Student: The target is a DNA primase/polymerase bifunctional N-terminal domain-containing protein from Actinomycetes: MPNWVCADGKRPIQVDGSPASSTMPSTWSSFAEVLASNAGDGYGFMLGHGSGIGCHDLDNAFNDAGRLEPWAVDVLAAIESPIFAEVSQSGRGLHVFVHAVEVRGFRRSMPNGGGHEFYSRGRFIRTTGNVWSWF

The starting antibody Fv, with heavy (HC) and light (LC) chains each numbered sequentially, is: VH: DVQLKQSGPGLVQPSQSLSITCTVSGFSLANNVIHWVRQSPGKGLEWLGVIETNDKKYYNAAFISRLTISKDNSKSQVFFKMNSLQANDTGIYYCGRLALVRKKSYWGQGTSVTVSS VL: DIQMTQTTSSLSASLGDRVTISCRASQDLDNLVNWYQQKPDGTVKLLIYYADRLGSGVPSRFSGSGSGTDYSLTISNLEQEDIATYFCQQGYSKQQTFGGGTKLEIK

The predicted pose of the binder on its target:
Amino acid sequence: MPNWVCADGKRPIQVDGSPASSTMPSTWSSFAEVLASNAGDGYGFMLGHGSGIGCHDLDNAFNDAGRLEPWAVDVLAAIESPIFAEVSQSGRGLHVFVHAVEVRGFRRSMPNGGGHEFYSRGRFIRTTGNVWSWF
Amino acid sequence: DVQLKQSGPGLVQPSQSLSITCTVSGFSLANNVIHWVRQSPGKGLEWLGVIETNDKKYYNAAFISRLTISKDNSKSQVFFKMNSLQANDTGIYYCGRLALVRKKSYWGQGTSVTVSS
Amino acid sequence: DIQMTQTTSSLSASLGDRVTISCRASQDLDNLVNWYQQKPDGTVKLLIYYADRLGSGVPSRFSGSGSGTDYSLTISNLEQEDIATYFCQQGYSKQQTFGGGTKLEIK
Repeated sequence: MPNWVCADGKRPIQVDGSPASSTMPSTWSSFAEVLASNAGDGYGFMLGHGSGIGCHDLDNAFNDAGRLEPWAVDVLAAIESPIFAEVSQSGRGLHVFVHAVEVRGFRRSMPNGGGHEFYSRGRFIRTTGNVWSWF
Repeated sequence: DVQLKQSGPGLVQPSQSLSITCTVSGFSLANNVIHWVRQSPGKGLEWLGVIETNDKKYYNAAFISRLTISKDNSKSQVFFKMNSLQANDTGIYYCGRLALVRKKSYWGQGTSVTVSS
Repeated sequence: DIQMTQTTSSLSASLGDRVTISCRASQDLDNLVNWYQQKPDGTVKLLIYYADRLGSGVPSRFSGSGSGTDYSLTISNLEQEDIATYFCQQGYSKQQTFGGGTKLEIK
């Protein structure tokens, strides 16, 4: 699946270190190619271009005590077929990847400074690989 | 339709091994976590272990020395093996998709295991 | 291990009654508690997740409550189909534990 990029913080970059774009698939690479690259400090995933993958971005899903916010529990409970979930770079959020057709995304404000977004196209997701699973 | 179907091993002699295969359908094993739980007479339910989507395994500390869980995503199968069974291991063994923040759980039909004394 | 204690192992009630089943944890669980129903045939069903959220397809006469170390399952307007054993379960740690169960019988 040629939807991977390297990342410098939250900036998408190509395997050679030049900028990548969420609207230019020619700047994307396979997972093997980004693993072989020394560019950046991590990796990212580009939603769309036939990937069939969407992402729920739960911002501030964890409070200061490291506990899930009640709204985040409700969002997570409504996701029927997750591919996987990971903790975001800040440690306060979650990325939940799902199978999805390409649709218009949404953004919702949630209690206690939280946010719930969903995208399935035209979006860069900085991945962490910090797998989160609650059985 | 989601199903977890377990093989039924029957009667087991002391010191022998128990092997159970949990075959899943209606969801992807690559994307879902399967737990193992047993129910023994008088003890209720005991969690035994789990294999996660990234193949990491976690076992109940009381069973870690004799329990192995593995899976084959392409066959939609999870494998449970427990060695050195004794009479107090008699019970019903379940596989299940038991998520903490999911609205529904799915359990296998159970595998009745009797360890004769 | 986190211990889950259901002090009532057996409970007898009449049709239409309101019953409450208690579960106490050895530490704060941050509401990471589920309740399960096991019918006499061995079938297990999730009733309540996250202490007070109703599971899919579960009748509204079931409700959960509690926080910290003390959690409860309430069944209002008890029906014949509610004959079962009820278990609490903590998912706060990877090493999950279940309560000992409360067997509910109808008089």

Tutor: All structures and effects on binding here are a prediction model's plausible guesses, not measurements.

Student: Does L to P at HC position 100, with L to Y at LC position 32, favour binding or disfavour it?

Tutor: The prediction favours it, so this candidate becomes the parent sequence. In CDR-H3, P100 rests against target F135, which leucine only grazed. In CDR-L1, Y32 just reaches target R67 and L68, where leucine had no lasting contact. LC D30 loses its salt bridge to R67, and neither substitution can be credited alone.

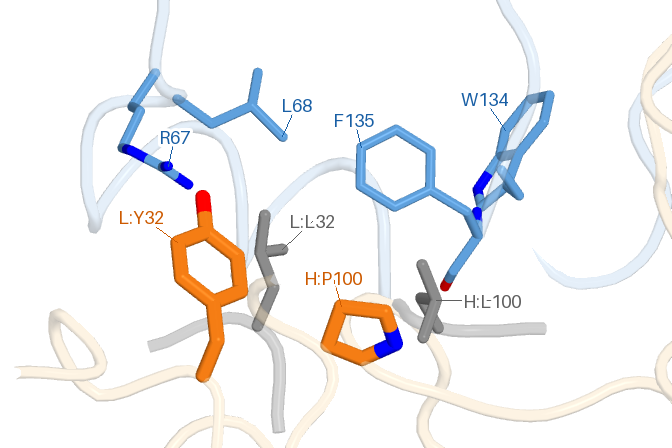
HC L to P at 100 and LC L to Y at 32, with old side chains gray, new ones orange, and target R67, L68, W134 and F135 blue. Dashes in these pictures mark polar contacts in a single prediction; a bond that most other predictions lack is treated as absent in the text.

Student: What is your verdict on N to D at HC position 31 with R to G at LC position 53: help, hindrance or neither?

Tutor: A large predicted hindrance, leaving no reliable pose. N31 in CDR-H1 lay against target F84 and W134, and R53 in CDR-L2 formed a salt bridge with target D74. Either change could be responsible.

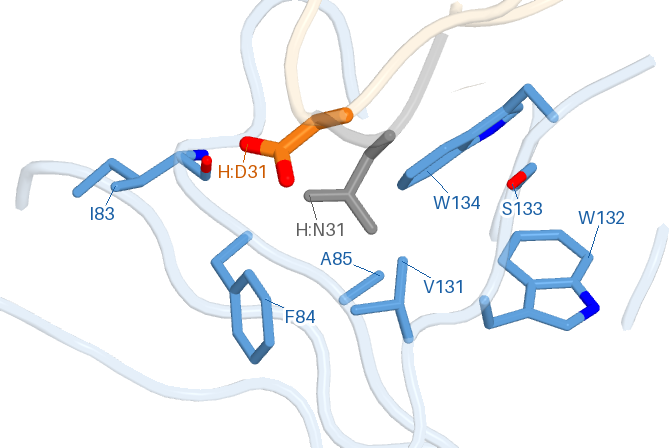
HC N to D at 31, overlaid on the parent pose near target I83, F84 and W134.

Student: Does Y to I at LC position 32 disrupt association?

Tutor: Yes, severely in the model, which cannot place the binder confidently. Branched isoleucine may suit the site less well than a flat ring, but tyrosine's faint contacts with target R67 and L68 hardly explain so large an effect.

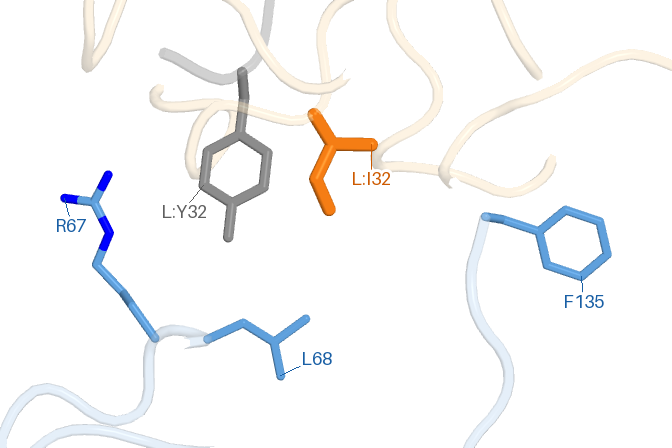
LC Y to I at 32, beside target R67 and L68.

Student: Were the binder to carry R to D at LC position 53, how would it fare?

Tutor: Likely far worse than the parent sequence, with no dependable pose predicted. A negative side chain replaces the positive partner of target D74, presumably turning attraction into repulsion.

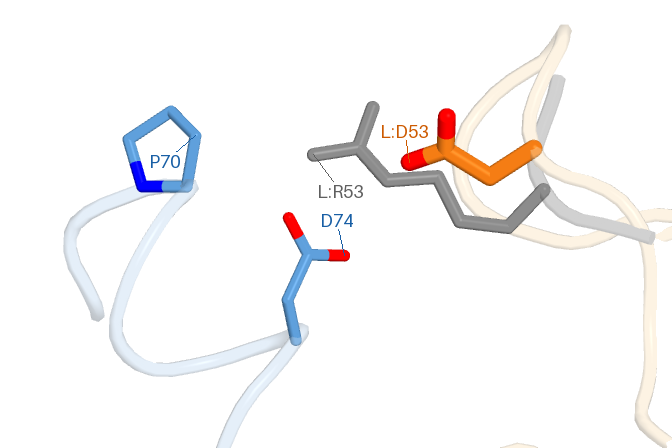
LC R to D at 53, overlaid on the parent pose near target P70 and D74.

Student: True or false: R to P at LC position 53 changes binding very little.

Tutor: False; predicted binding deteriorates sharply and the pose becomes uncertain. Proline cannot form the salt bridge to target D74, and it also constrains the backbone.

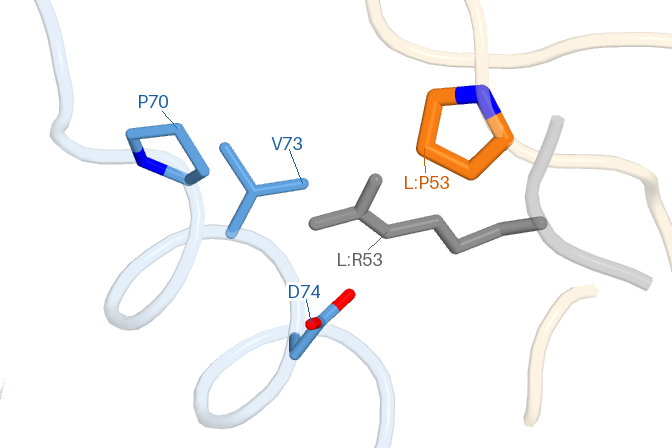
LC R to P at 53, near target P70, V73 and D74.

Student: Does R to W at LC position 53 favour binding or disfavour it?

Tutor: The model strongly disfavours it, again without a trustworthy pose. Bulk does not replace arginine. Acidic, rigid and aromatic replacements all give up the pairing with target D74, suggesting that this is what matters.

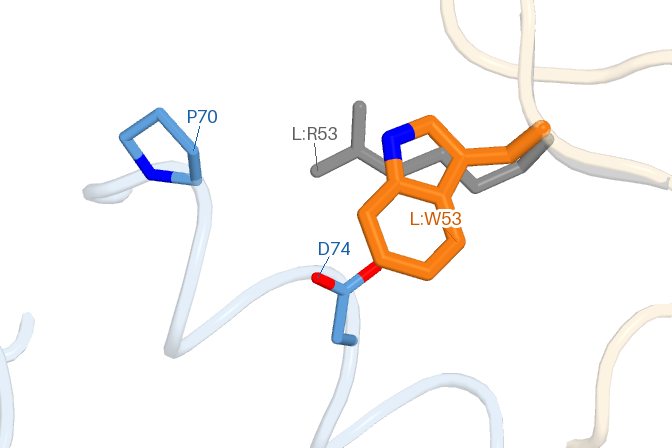
LC R to W at 53, overlaid on the parent pose near target P70 and D74.

Student: Is R to Q at HC position 102 a help, a hindrance or neither?

Tutor: A predicted hindrance. This CDR-H3 arginine lay against target W134. Glutamine instead meets target E80 and hydrogen-bonds to the backbone there and at A77, while HC V101 leaves target V73. The new polar contacts apparently do not repay the lost packing.

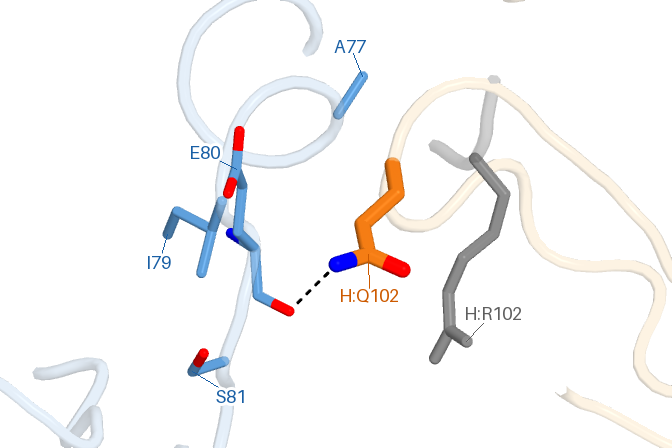
HC R to Q at 102, with the parent overlaid on the new pose near target A77, I79 and E80.

Student: Does N to S at HC position 31 disrupt association?

Tutor: No, predicted association is promoted, making this the parent sequence. Asparagine touched target F84 and W134; serine sits against I83 and hydrogen-bonds to the P82 backbone. A small polar residue seems to fit this target loop better, even though HC R102 loses contact with W134.

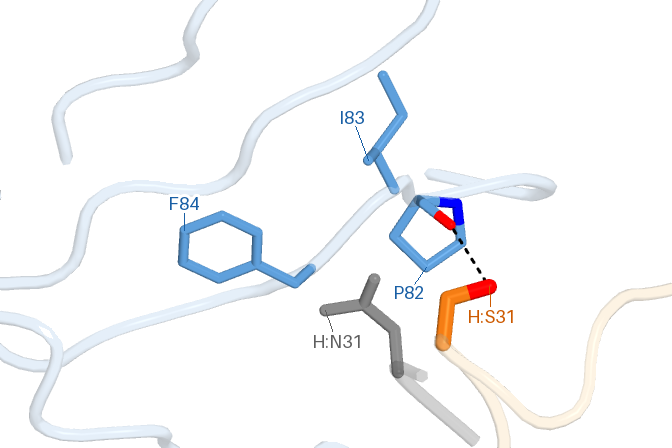
HC N to S at 31, with the parent overlaid on the new pose near target P82, I83 and F84.

Student: How would the binder fare with S to N at HC position 31 and A to G at HC position 99?

Tutor: Far worse than the parent sequence, by prediction. N31 keeps the bond to target P82, but glycine loses alanine's contact with target F135. HC V33 also leaves F135, and HC V101 leaves target V73. Restoring asparagine undoes the previous gain, and removing the methyl at 99 probably adds to the cost.

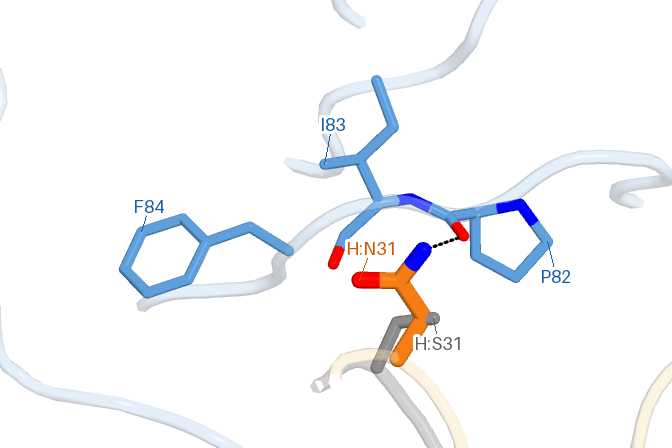
HC S to N at 31, beside target P82, I83 and F84.

Student: True or false: N to Y at HC position 32 with V to F at HC position 101 changes binding very little.

Tutor: False; predicted binding improves greatly, and both enter the parent sequence. N32 only brushed target F135, whereas Y32 lies against P82 and F135 and hydrogen-bonds to the E80 backbone. F101 keeps valine's contact with target W134 but not V73. HC R102 gains bonds to the target backbone at L76 and I79. Rings plausibly suit this aromatic patch, though their separate contributions are unknown.

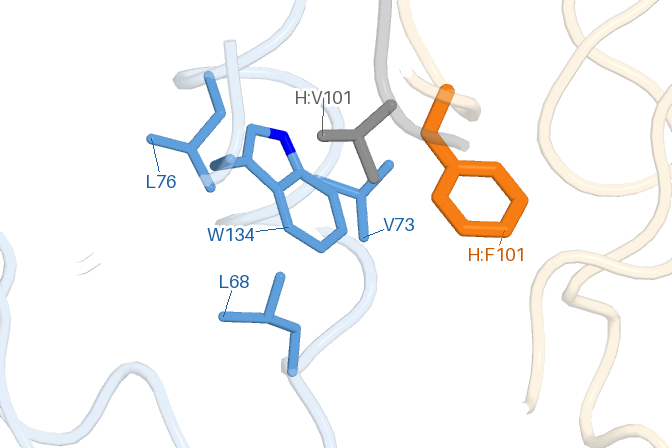
HC V to F at 101, near target L68, V73, L76 and W134.

Student: Does Y to S at LC position 50, with R to P at LC position 53, favour binding or disfavour it?

Tutor: It is heavily disfavoured in the model, with no credible pose. Gone are the ring covering target P70 and V73 and the charge pairing with D74. Proline alone was already damaging, so this says little about serine.

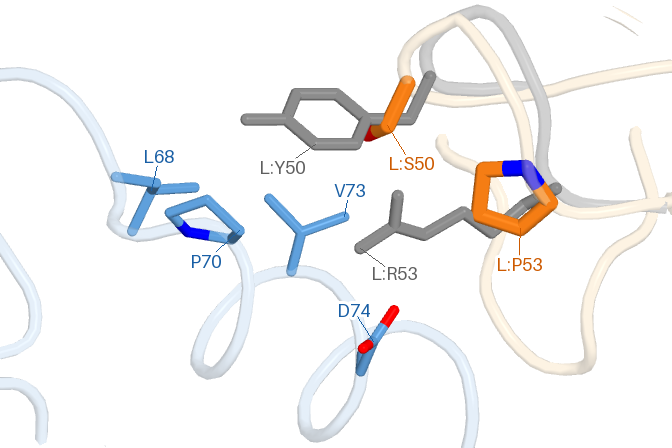
LC Y to S at 50 and R to P at 53, near target P70, V73 and D74.

Student: Your verdict on T to P at HC position 53: help, hindrance or neither?

Tutor: Neither, really, in the prediction, so the parent sequence keeps threonine. This CDR-H2 residue hydrogen-bonded to target S133, which proline merely skims. HC E52 picks up a bond to S133, perhaps compensating.

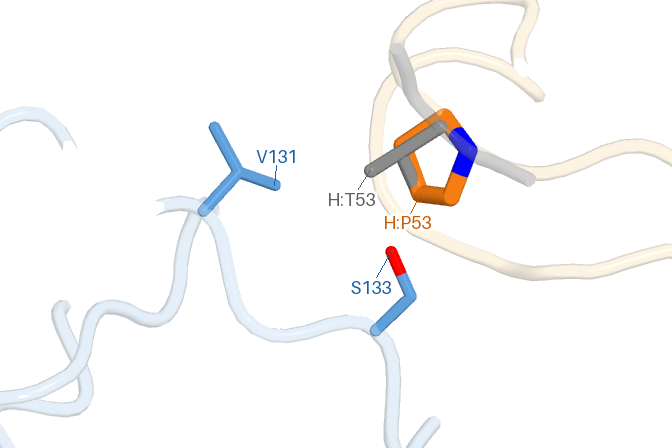
HC T to P at 53, beside target V131 and S133.

Student: Does Y to F at LC position 32, with Y to Q at LC position 50, disrupt association?

Tutor: Yes, predicted association suffers badly. In this parent sequence, LC Y32 leans on target R67 and hydrogen-bonds to the L68 backbone. Phenylalanine, lacking the hydroxyl, keeps only a glancing contact with L68. Q50 still meets target V73 but loses P70. Both losses may contribute.

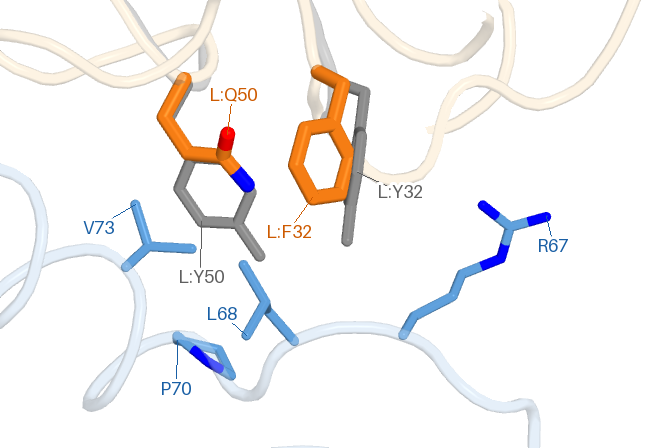
LC Y to F at 32 and Y to Q at 50, near target R67, L68, P70 and V73.

Student: Were the binder to carry S to T at HC position 31 and Y to N at HC position 32, how would it fare?

Tutor: It is expected to fare far worse. T31 touches target P82, I83 and F84 but lacks serine's bonds to the P82 and I83 backbone. N32 gives up target E80 and P82 and scarcely reaches F135. CDR-H2 loses contacts too. Hydrogen bonds to the target backbone seem important here, though neither substitution is isolated.

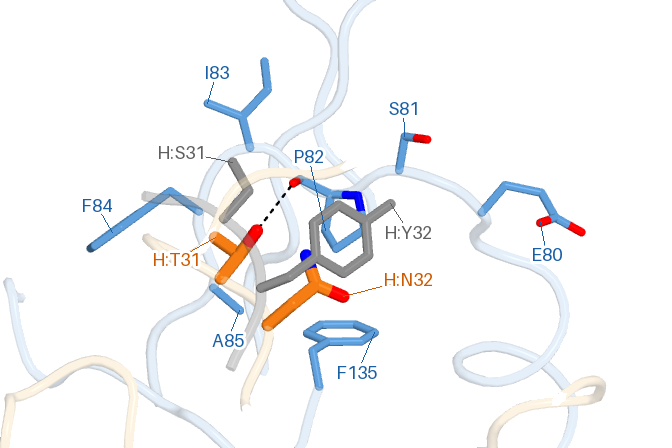
HC S to T at 31 and Y to N at 32, near target E80, P82, I83 and F135.

Student: True or false: S to I at HC position 31 with V to F at HC position 33 changes binding very little.

Tutor: False; computed binding deteriorates greatly. I31 contacts target I83 and F135 without serine's hydrogen bonds. F33 presses on target S133 and F135, but valine's backbone bond to F135 disappears, as do CDR-H2 contacts with V131 and S133. The added bulk may crowd the site.

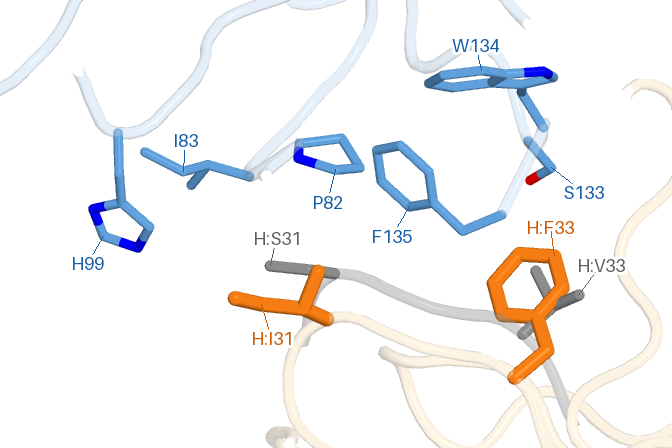
HC S to I at 31 and V to F at 33, near target P82, I83, S133 and F135.

Student: Does Y to L at LC position 32 favour binding or disfavour it?

Tutor: The prediction strongly disfavours it. Leucine keeps neither the packing on target R67 nor the bond to L68, and new HC F101 contacts with target L68 and V73 do not compensate. This isolates tyrosine's value, probably its reach and hydroxyl, and suggests it contributed to the first candidate's gain.

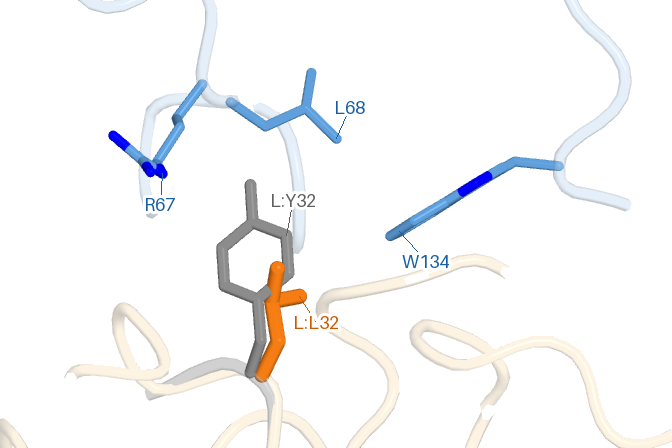
LC Y to L at 32, near target R67, L68 and W134.

Student: Is E to D at HC position 52 a help, a hindrance or neither?

Tutor: A predicted hindrance. Both acids rest against target S133. Aspartate's shorter reach may matter, but the contacts do not show why.

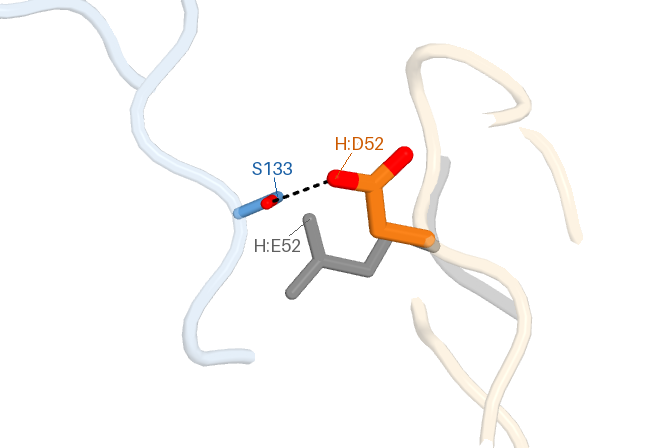
HC E to D at 52, beside target S133.

Student: Which design comes out best?

Tutor: The one carrying HC S31, Y32, P100 and F101 with LC Y32. It has a confidently modelled interface and is predicted to bind far better than the start: VH: DVQLKQSGPGLVQPSQSLSITCTVSGFSLASYVIHWVRQSPGKGLEWLGVIETNDKKYYNAAFISRLTISKDNSKSQVFFKMNSLQANDTGIYYCGRLAPFRKKSYWGQGTSVTVSS VL: DIQMTQTTSSLSASLGDRVTISCRASQDLDNYVNWYQQKPDGTVKLLIYYADRLGSGVPSRFSGSGSGTDYSLTISNLEQEDIATYFCQQGYSKQQTFGGGTKLEIK

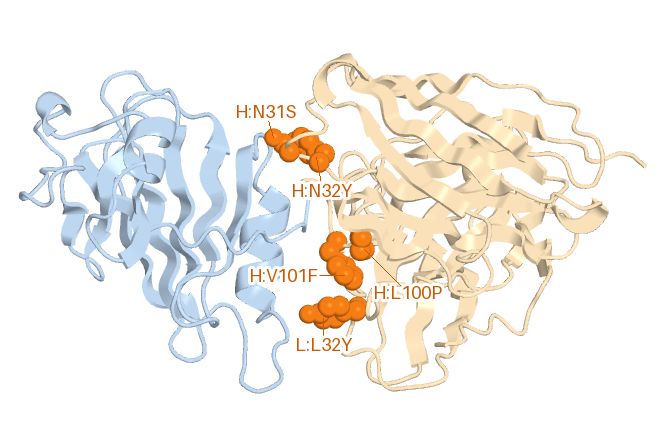
The final complex, with the target pale blue, the binder pale orange and side chains differing from the start as orange spheres.

Student: What does this target want from a binder?

Tutor: On the LC, the predictions favour arginine at 53 to pair with target D74 and tyrosine at 32 to engage R67 and L68. Tyrosine at 50 covers target P70 and V73, though it is never changed alone.

On the HC, they favour small, polar serine at 31 for the target backbone at P82 and I83, and the aromatic pair Y32 and F101 around target F135 and W134. R102 bonds to the target's L76 and I79 backbone and does better than glutamine. Glutamate beats aspartate at 52, while 53 tolerates proline.

They argue against replacing LC R53 or making LC Y32 aliphatic. Less certainly, since these changes come in pairs, they discourage bulk at HC 31 and 33 and glycine at HC 99.